Biochemist: The target is a Sel1 repeat family protein from Aeromonas, possibly just one domain of it: MTAAICLAHAYDTGLGLDGPPDRQKACFWFQKGAELGNADCQLNVGMMCEKGETVPQDYRQAAVWYRKAAEQGGKEAQRHLGYLYKNGFGVEQDYRQAYAWFSLAATKGDHAAIVSRDKMVKKLAPAALVEAQKLAFGYFELYRRC

The starting minibinder is: SSIKLTKREETALDAMFKAAKMNDPEAEKIGMRFFEGLLKKAPNDPGAKRDLADFRRALKAAKGDLKKVEKAWSKYMTKVYRRIKA

A model of the two together, with the target as the first chain:
């Protein structure tokens, strides 16, 4: 696992290699680490799927990988998953889900998630906001790691 | 710190810091070279350079003992990470 993370980031940045970045090799090692359950690799595979970098763009697949990393407490993945729910990309649009995932990232100090969570408050009717807050609390209890 | 990182480099730094363990000789080489390359982009941070030099010495002293390598990473690379993020 650690080797896959190191190789992935080395190929992705070109740092520590005698050569330019190699996105194809970075993708291979991110996928290996993601399959082994590493949250950082899962986040990176999710971003590759979202952008269509080295793999075809696929918002559904991006959501799958972001969810796996987000459930491990990865705040950046929680923010990205929130954005997918906000926009209905790869998942059915759901501002309550977006609010809940942004709230988790916000508790870990993700400033962009704080801003985005507050925007969801403005998009939710009072009853829906109550449901979103209950959902966020449930996620806090379920994913209390890190 | 006035170190300017690309988004990819910042993501890599955070992930490398979280990894904490080096258990593969090839990965150890890549990891060291990664941080050396990153510090070349940090124009004047002698503290980070000293911490990296301390890490290199600790790795040599560990002689491949994975627990000692992990301890050295946690001790010295935490300092390098803080300097870059500051």
């Amino acid at each position: 696992m650690t080797a896959a993370i190191c190789l992935a980031h080395a190929y992705d940045t070109g740092l520590g290699l005698d050569g330019p970045p190699d996105r194809q090799k970075a993708c291979f090692w991110f996928q290996k680490g993601a399959e082994l359950g590493n949250a950082d690799c899962q986040l990176n595979v999710g971003m590759m799927c979202e952008k269509g970098e080295t793999v075809p763009q696929d918002y559904r697949q991006a959501a799958v990988w972001y969810r796996k990393a987000a459930e491990q407490g990865g705040k950046e993945a929680q923010r990205h998953l929130g954005y997918l729910y906000k926009n209905g990309f790869g998942v059915e649009q759901d501002y309550r889900q977006a609010y809940a995932w942004f709230s988790l990232a916000a508790t870990k100090g993700d400033h962009a998630a704080i801003v985005s969570r507050d925007k969801m408050v403005k998009k939710l009717a009072p009853a829906a906001l109550v449901e979103a807050q209950k959902l966020a609390f449930g996620y806090f209890e379920l994913y209390r790691r890190c | 710190s006035s170190i300017k990182l690309t988004k990819r480099e910042e993501t890599a730094l955070d992930a490398m810091f979280k990894a904490a363990k080096m258990n593969d000789p090839e990965a150890e080489k890549i990891g060291m070279r990664f941080f050396e390359g990153l510090l070349k982009k940090a124009p004047n941070d002698p503290g980070a350079k000293r911490d990296l030099a301390d890490f290199r010495r600790a790795l040599k002293a560990a002689k491949g003992d994975l627990k000692k390598v992990e301890k050295a990473w946690s001790k010295y690379m935490t300092k390098v990470y803080r300097r870059i993020k500051a």

Structural biologist: Every structure and binding verdict here is a prediction from a modelled interface, not a measurement.

Biochemist: The first candidate is R8K, in the binder's first helix. What does R8 touch, and is this a downgrade?

Structural biologist: The starting design has no reliable pose, so I can't assign it contacts. Yes, a predicted downgrade. Lysine keeps the positive charge, but the binder still finds no clear placement.

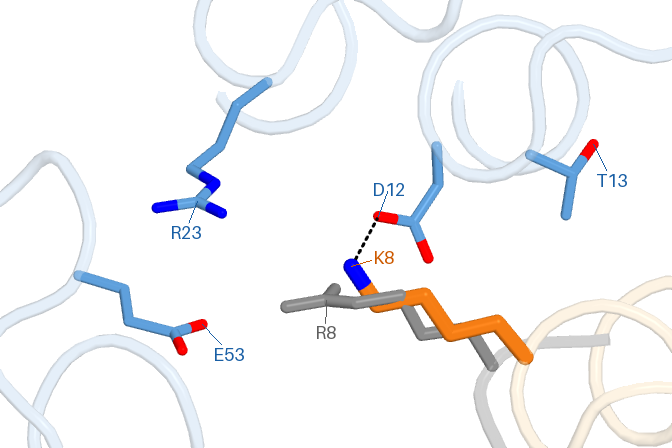
R8K with target D12, T13, R23 and E53; close-ups show old side chains in gray, new ones in orange and target residues in blue. In every panel, a dashed line is a polar contact in that particular model; only those that persist from model to model count as bonds in the text.

Biochemist: Is binding gained or reduced with A27Y, in the second helix?

Structural biologist: A27 has no known partner. Predicted binding is reduced. The much larger tyrosine leaves the pose uncertain, so contacts offer no explanation.

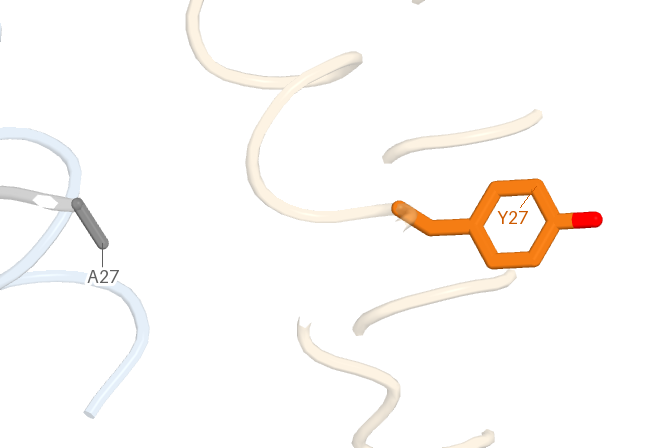
A27Y, with the old binder laid onto the new pose and no target residue near enough to draw.

Biochemist: In which direction do A15N and M16Q together push binding?

Structural biologist: Neither first-helix residue can be placed against the target yet. Downward, in the prediction, and docking stays unresolved. Polar amides might suit this surface less than nonpolar side chains, but their effects can't be separated.

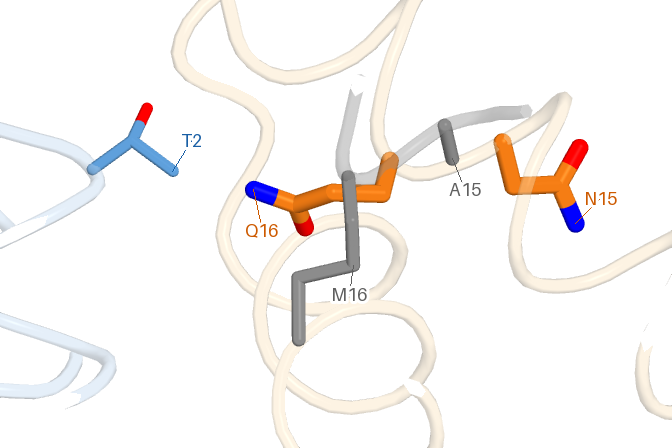
A15N and M16Q near target T2, with the old binder laid onto the new pose.

Biochemist: Rate A27V as positive, negative or null for affinity.

Structural biologist: Again, A27's contacts are unknown. Negative, most likely, with no dependable pose. Since valine and tyrosine both lose to alanine, the position may favor a small side chain.

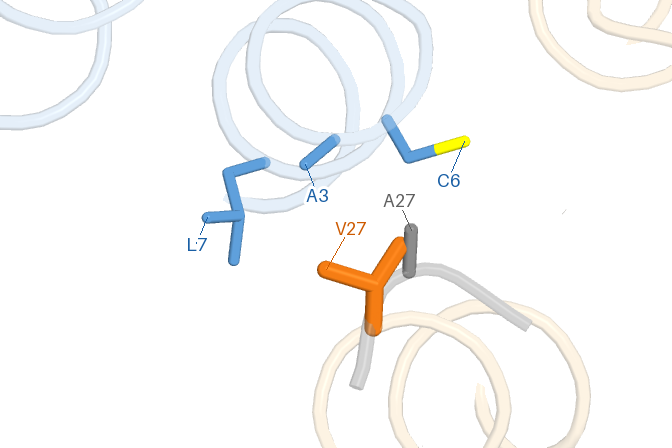
A27V with target A3, C6 and L7.

Biochemist: Say whether F34I, in the second helix, raises binding.

Structural biologist: F34 has no established contacts. It doesn't; it lowers predicted binding. Isoleucine stays hydrophobic but gives up the aromatic ring, though with the binder still unplaced I can't say why that matters.

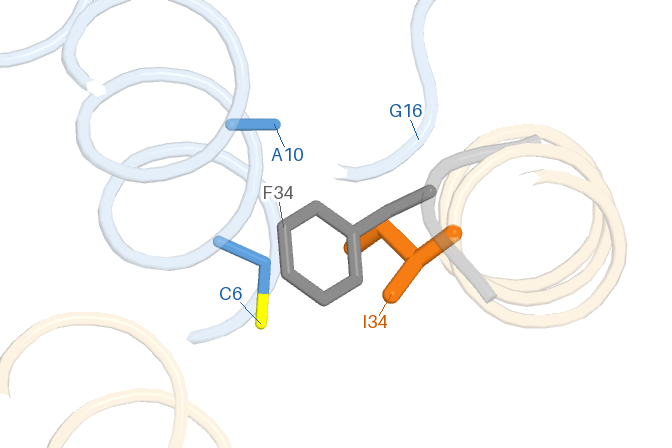
F34I near target C6, A10 and G16, with the old binder laid onto the new pose.

Biochemist: Does binding survive E9N intact?

Structural biologist: E9, in the first helix, has no defined partner either. No, it is predicted to weaken. Asparagine is shorter and uncharged, but no trustworthy pose emerges to show which difference counts.

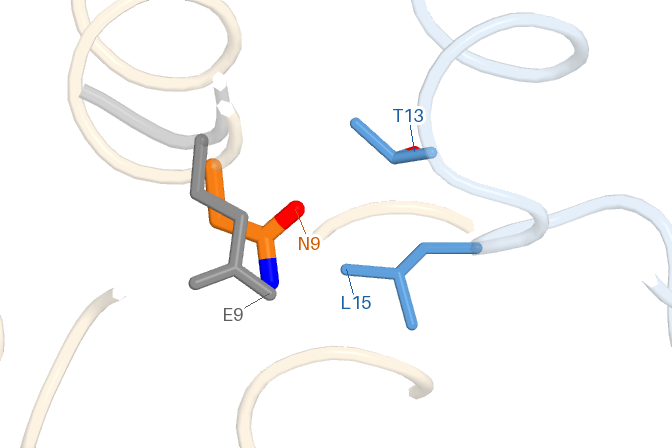
E9N with target T13 and L15.

Biochemist: Should A15L with R33T be considered a downgrade from the running best?

Structural biologist: That is still the starting design, where neither old residue has assignable contacts. Yes, a predicted downgrade. The first helix gains bulk and the second loses a charge, but docking remains uncertain and either could be responsible.

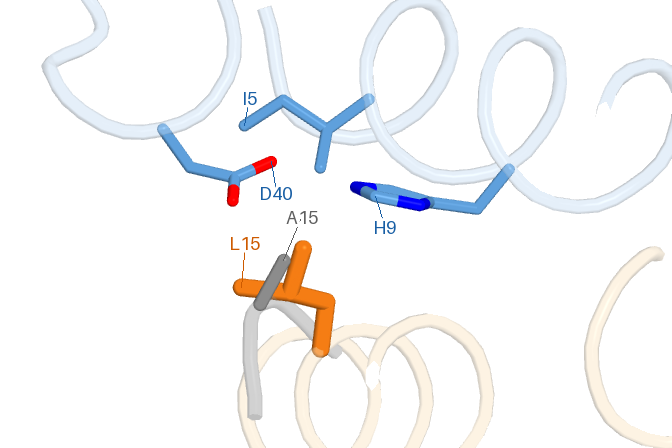
A15L with target I5, H9 and D40.

Biochemist: Is binding gained or reduced with T11A plus R33N?

Structural biologist: The partners of T11 and R33 are likewise unknown. Gained, by prediction, and a credible pose appears. Binder A11 grazes target H9, while binder N33 rests against G16 in a target loop. Smaller side chains may let the helices approach, particularly at a glycine, whose backbone is exposed. Neither replacement earns the credit alone, and both carry forward.

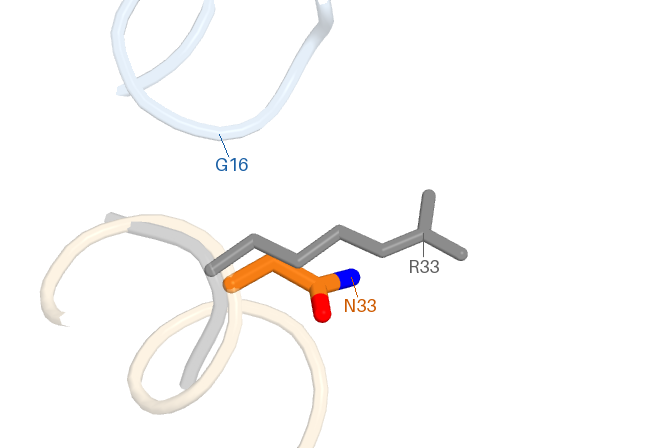
R33N with target G16.

Biochemist: In which direction do A19L and Y76F push binding?

Structural biologist: A19, in the first helix, only brushes target T2 and C6; Y76, in the fourth, has no lasting target contact. Upward, the model says. L19 packs against target T2, I5 and C6, and binder E26 picks up target A3. F76 makes no persistent contact. Leucine plausibly covers a largely nonpolar patch that alanine could hardly reach, though it isn't tested alone. Both join the running best.

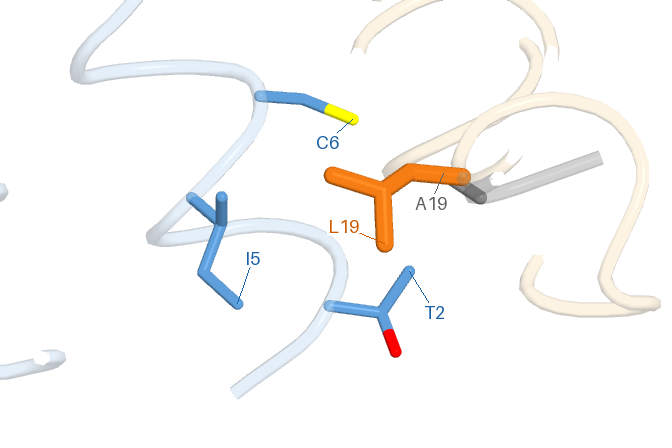
A19L with target T2, I5 and C6.

Biochemist: Rate R8K with M22F for affinity.

Structural biologist: R8 now forms salt bridges with target D12 and E53, and lies against target R23 despite their like charges. M22, in a binder loop, has no regular partner. Strongly negative, most likely. The pose is no longer reliable. Disturbing those salt bridges could contribute, but this pair doesn't isolate the cause.

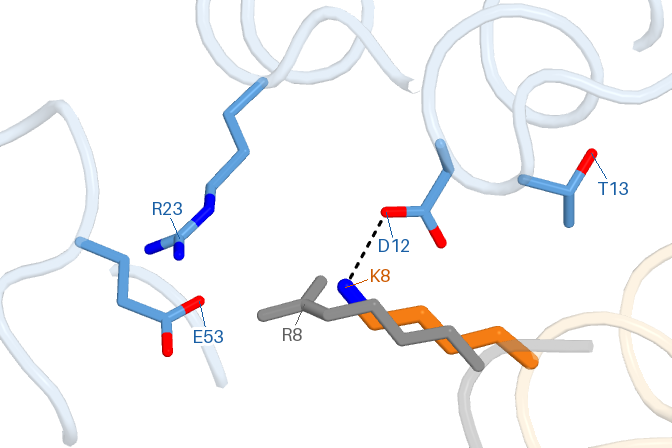
R8K with target D12, T13, R23 and E53.

Biochemist: Say whether M22F alone raises binding.

Structural biologist: M22, as before, doesn't hold onto the target. It doesn't; it lowers predicted binding, though less than the pair did. F22 just skims target T2, and binder L19 loses target C6. A rigid ring may fit this loop less well than flexible methionine.

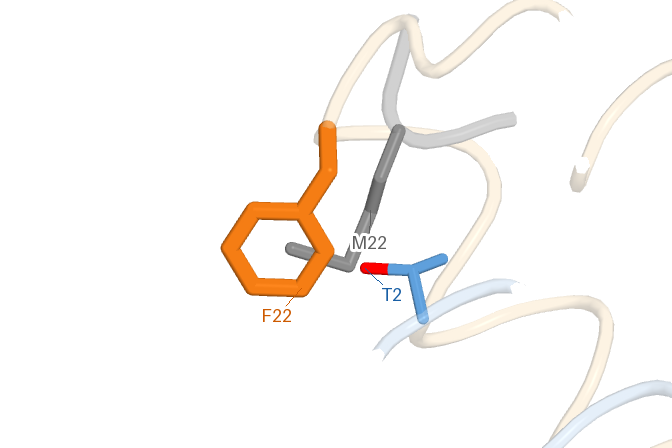
M22F with target T2.

Biochemist: Does binding survive R8K with A20L intact?

Structural biologist: R8 bridges to target D12 and E53 and leans on R23; the binder's loop residue A20 has no consistent contact. No, it is expected to weaken. K8 packs and pairs with D12 but loses E53, while L20 finds no partner. The missing salt bridge is a plausible cause, although A20L may contribute.

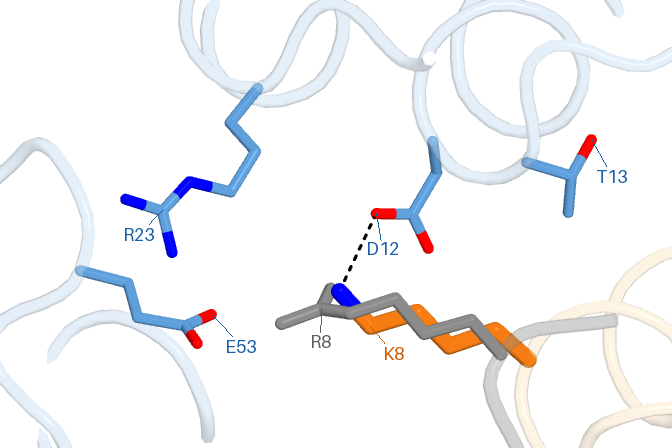
R8K with target D12, T13, R23 and E53.

Biochemist: Is K21P a downgrade from the running best?

Structural biologist: K21 sits in that same loop without a steady hold on the target. No, a predicted upgrade, and it is kept. P21 makes no lasting contact either, but its neighbors shift: binder M22 now packs on target C6, while binder L19 loses C6 and binder D24 loses target T2. Proline restricts the backbone, so it may set the loop in a more useful shape.

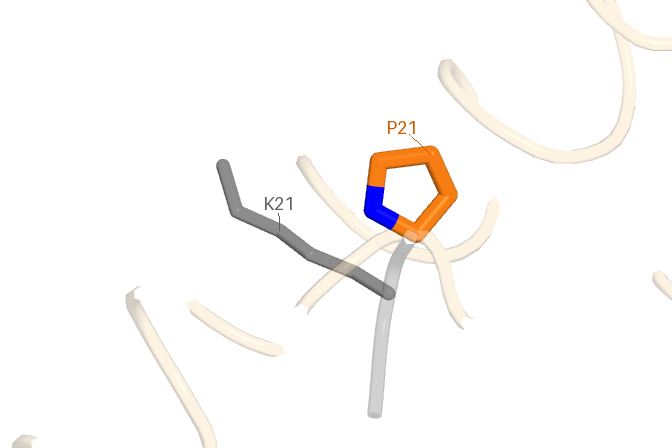
K21P, with no target residue near enough to draw.

Biochemist: Is binding gained or reduced with R8K alone on this running best?

Structural biologist: R8 still links target D12 and E53, alongside R23. Reduced, according to the prediction. K8 keeps the D12 salt bridge and stays near R23's positive charge, but loses E53 and the packing on R23. Charge alone seems insufficient: arginine's longer reach and broad guanidinium group probably let it span the acidic residues.

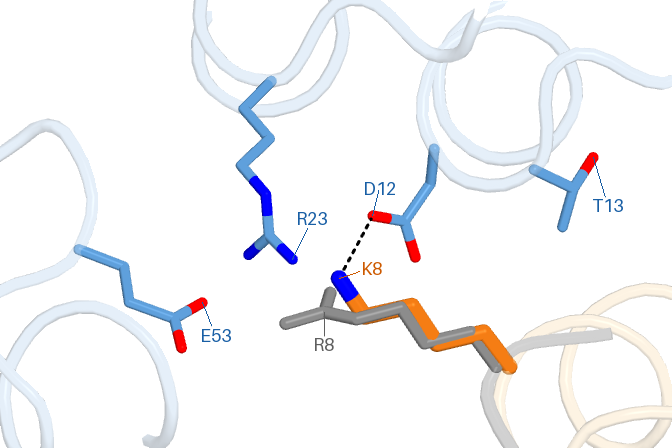
R8K with target D12, T13, R23 and E53.

Biochemist: In which direction does R8K with L19R push binding?

Structural biologist: R8 has those same partners, and L19 packs on target T2 and I5. Sharply downward, in the model, and the binder loses its defined placement. The drop exceeds that of R8K alone, which suggests that a charge suits leucine's nonpolar patch poorly, at least once position 8 is altered.

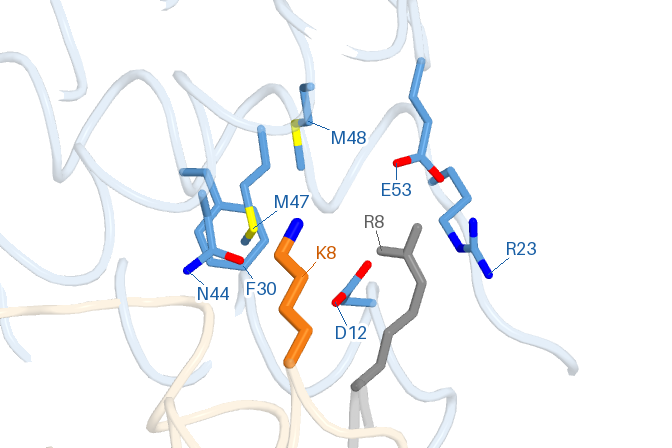
R8K laid onto the earlier design's pose, with target D12, R23, F30, N44, M47, M48 and E53.

Biochemist: Rate Y81R for affinity.

Structural biologist: Y81, in the fourth helix, makes no sustained target contact. Positive, most likely, so it carries forward. R81 makes none either, and the contacts don't explain the gain.

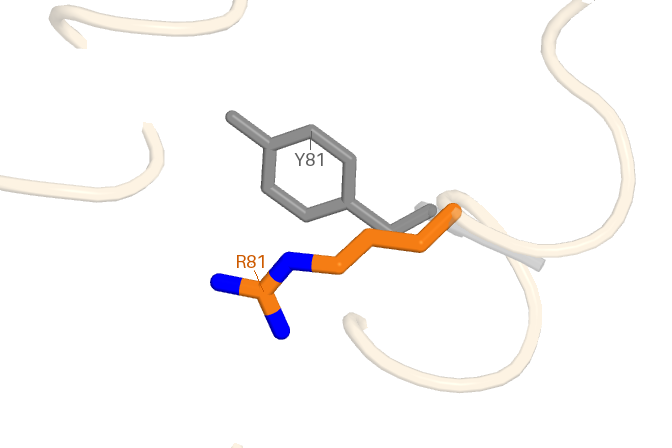
Y81R, with no target residue near enough to draw.

Biochemist: Say whether A12Y raises binding.

Structural biologist: Binder A12, in the first helix, packs against target H9. It doesn't; it lowers predicted binding greatly. No convincing pose remains. The helices probably meet too closely here to admit a tyrosine ring.

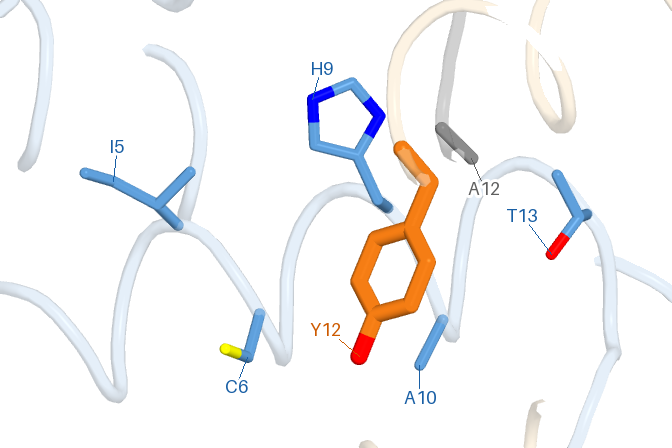
A12Y laid onto the earlier design's pose, with target I5, C6, H9, A10 and T13.

Biochemist: Does binding survive R8A intact?

Structural biologist: R8 pairs with target D12 and E53 and packs on R23. No, it is predicted to weaken. A8 makes only glancing contact with target D12 and T13. A methyl group can't form salt bridges, which likely accounts for the loss.

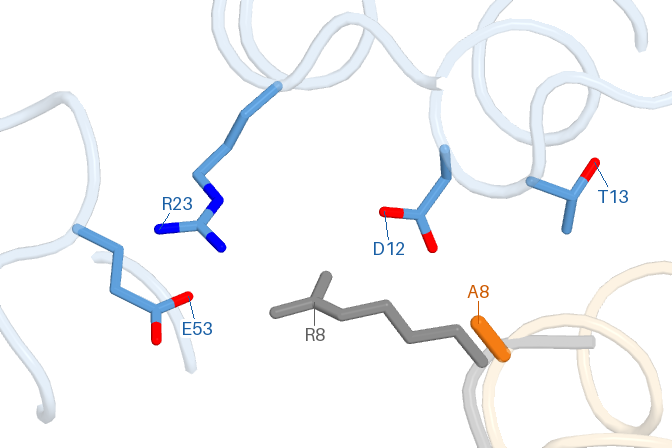
R8A with target D12, T13, R23 and E53.

Biochemist: Which design is best overall?

Structural biologist: The one carrying T11A, A19L, K21P, R33N, Y76F and Y81R. It has a confidently modelled interface and is predicted to bind far better than the start: SSIKLTKREEAALDAMFKLAPMNDPEAEKIGMNFFEGLLKKAPNDPGAKRDLADFRRALKAAKGDLKKVEKAWSKFMTKVRRRIKA

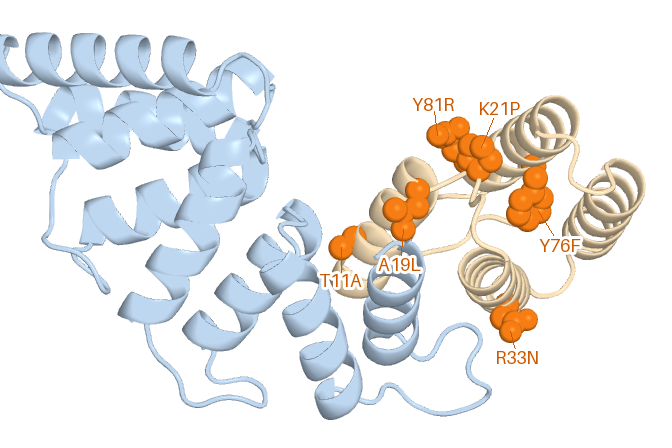
The final complex, with the target in pale blue, the binder in pale orange and side chains that differ from the start as orange spheres.

Biochemist: What does this target want from a binder?

Structural biologist: The predictions favor close, mostly nonpolar packing by the binder's first two helices, with arginine at position 8 bridging target D12 and E53. They favor small residues at binder 12 and 15, against target H9, and at 27, against target T2 and A3. Larger hydrophobic side chains cover the rest of that target helix: binder L19 on T2 and I5, M16 and M22 on C6, and I30 on A3, C6 and L7. Binder E26 also rests on target A3.

Toward the target's loop, binder E9 packs on T13 and L15, binder F34 and L38 on L15, and the compact N33 on G16. Proline at binder 21 and arginine at 81 are favored without steady target contact. Some of these preferences are tentative: 11, 15, 16, 19, 33 and 76 change only in pairs, and 26, 30 and 38 never change.

The predictions argue against lysine or alanine at binder 8, bulk at 12, phenylalanine at 22 and probably a charge at 19. With less structural support, they also disfavor enlarging A27, shortening E9 to asparagine and trading F34 for isoleucine.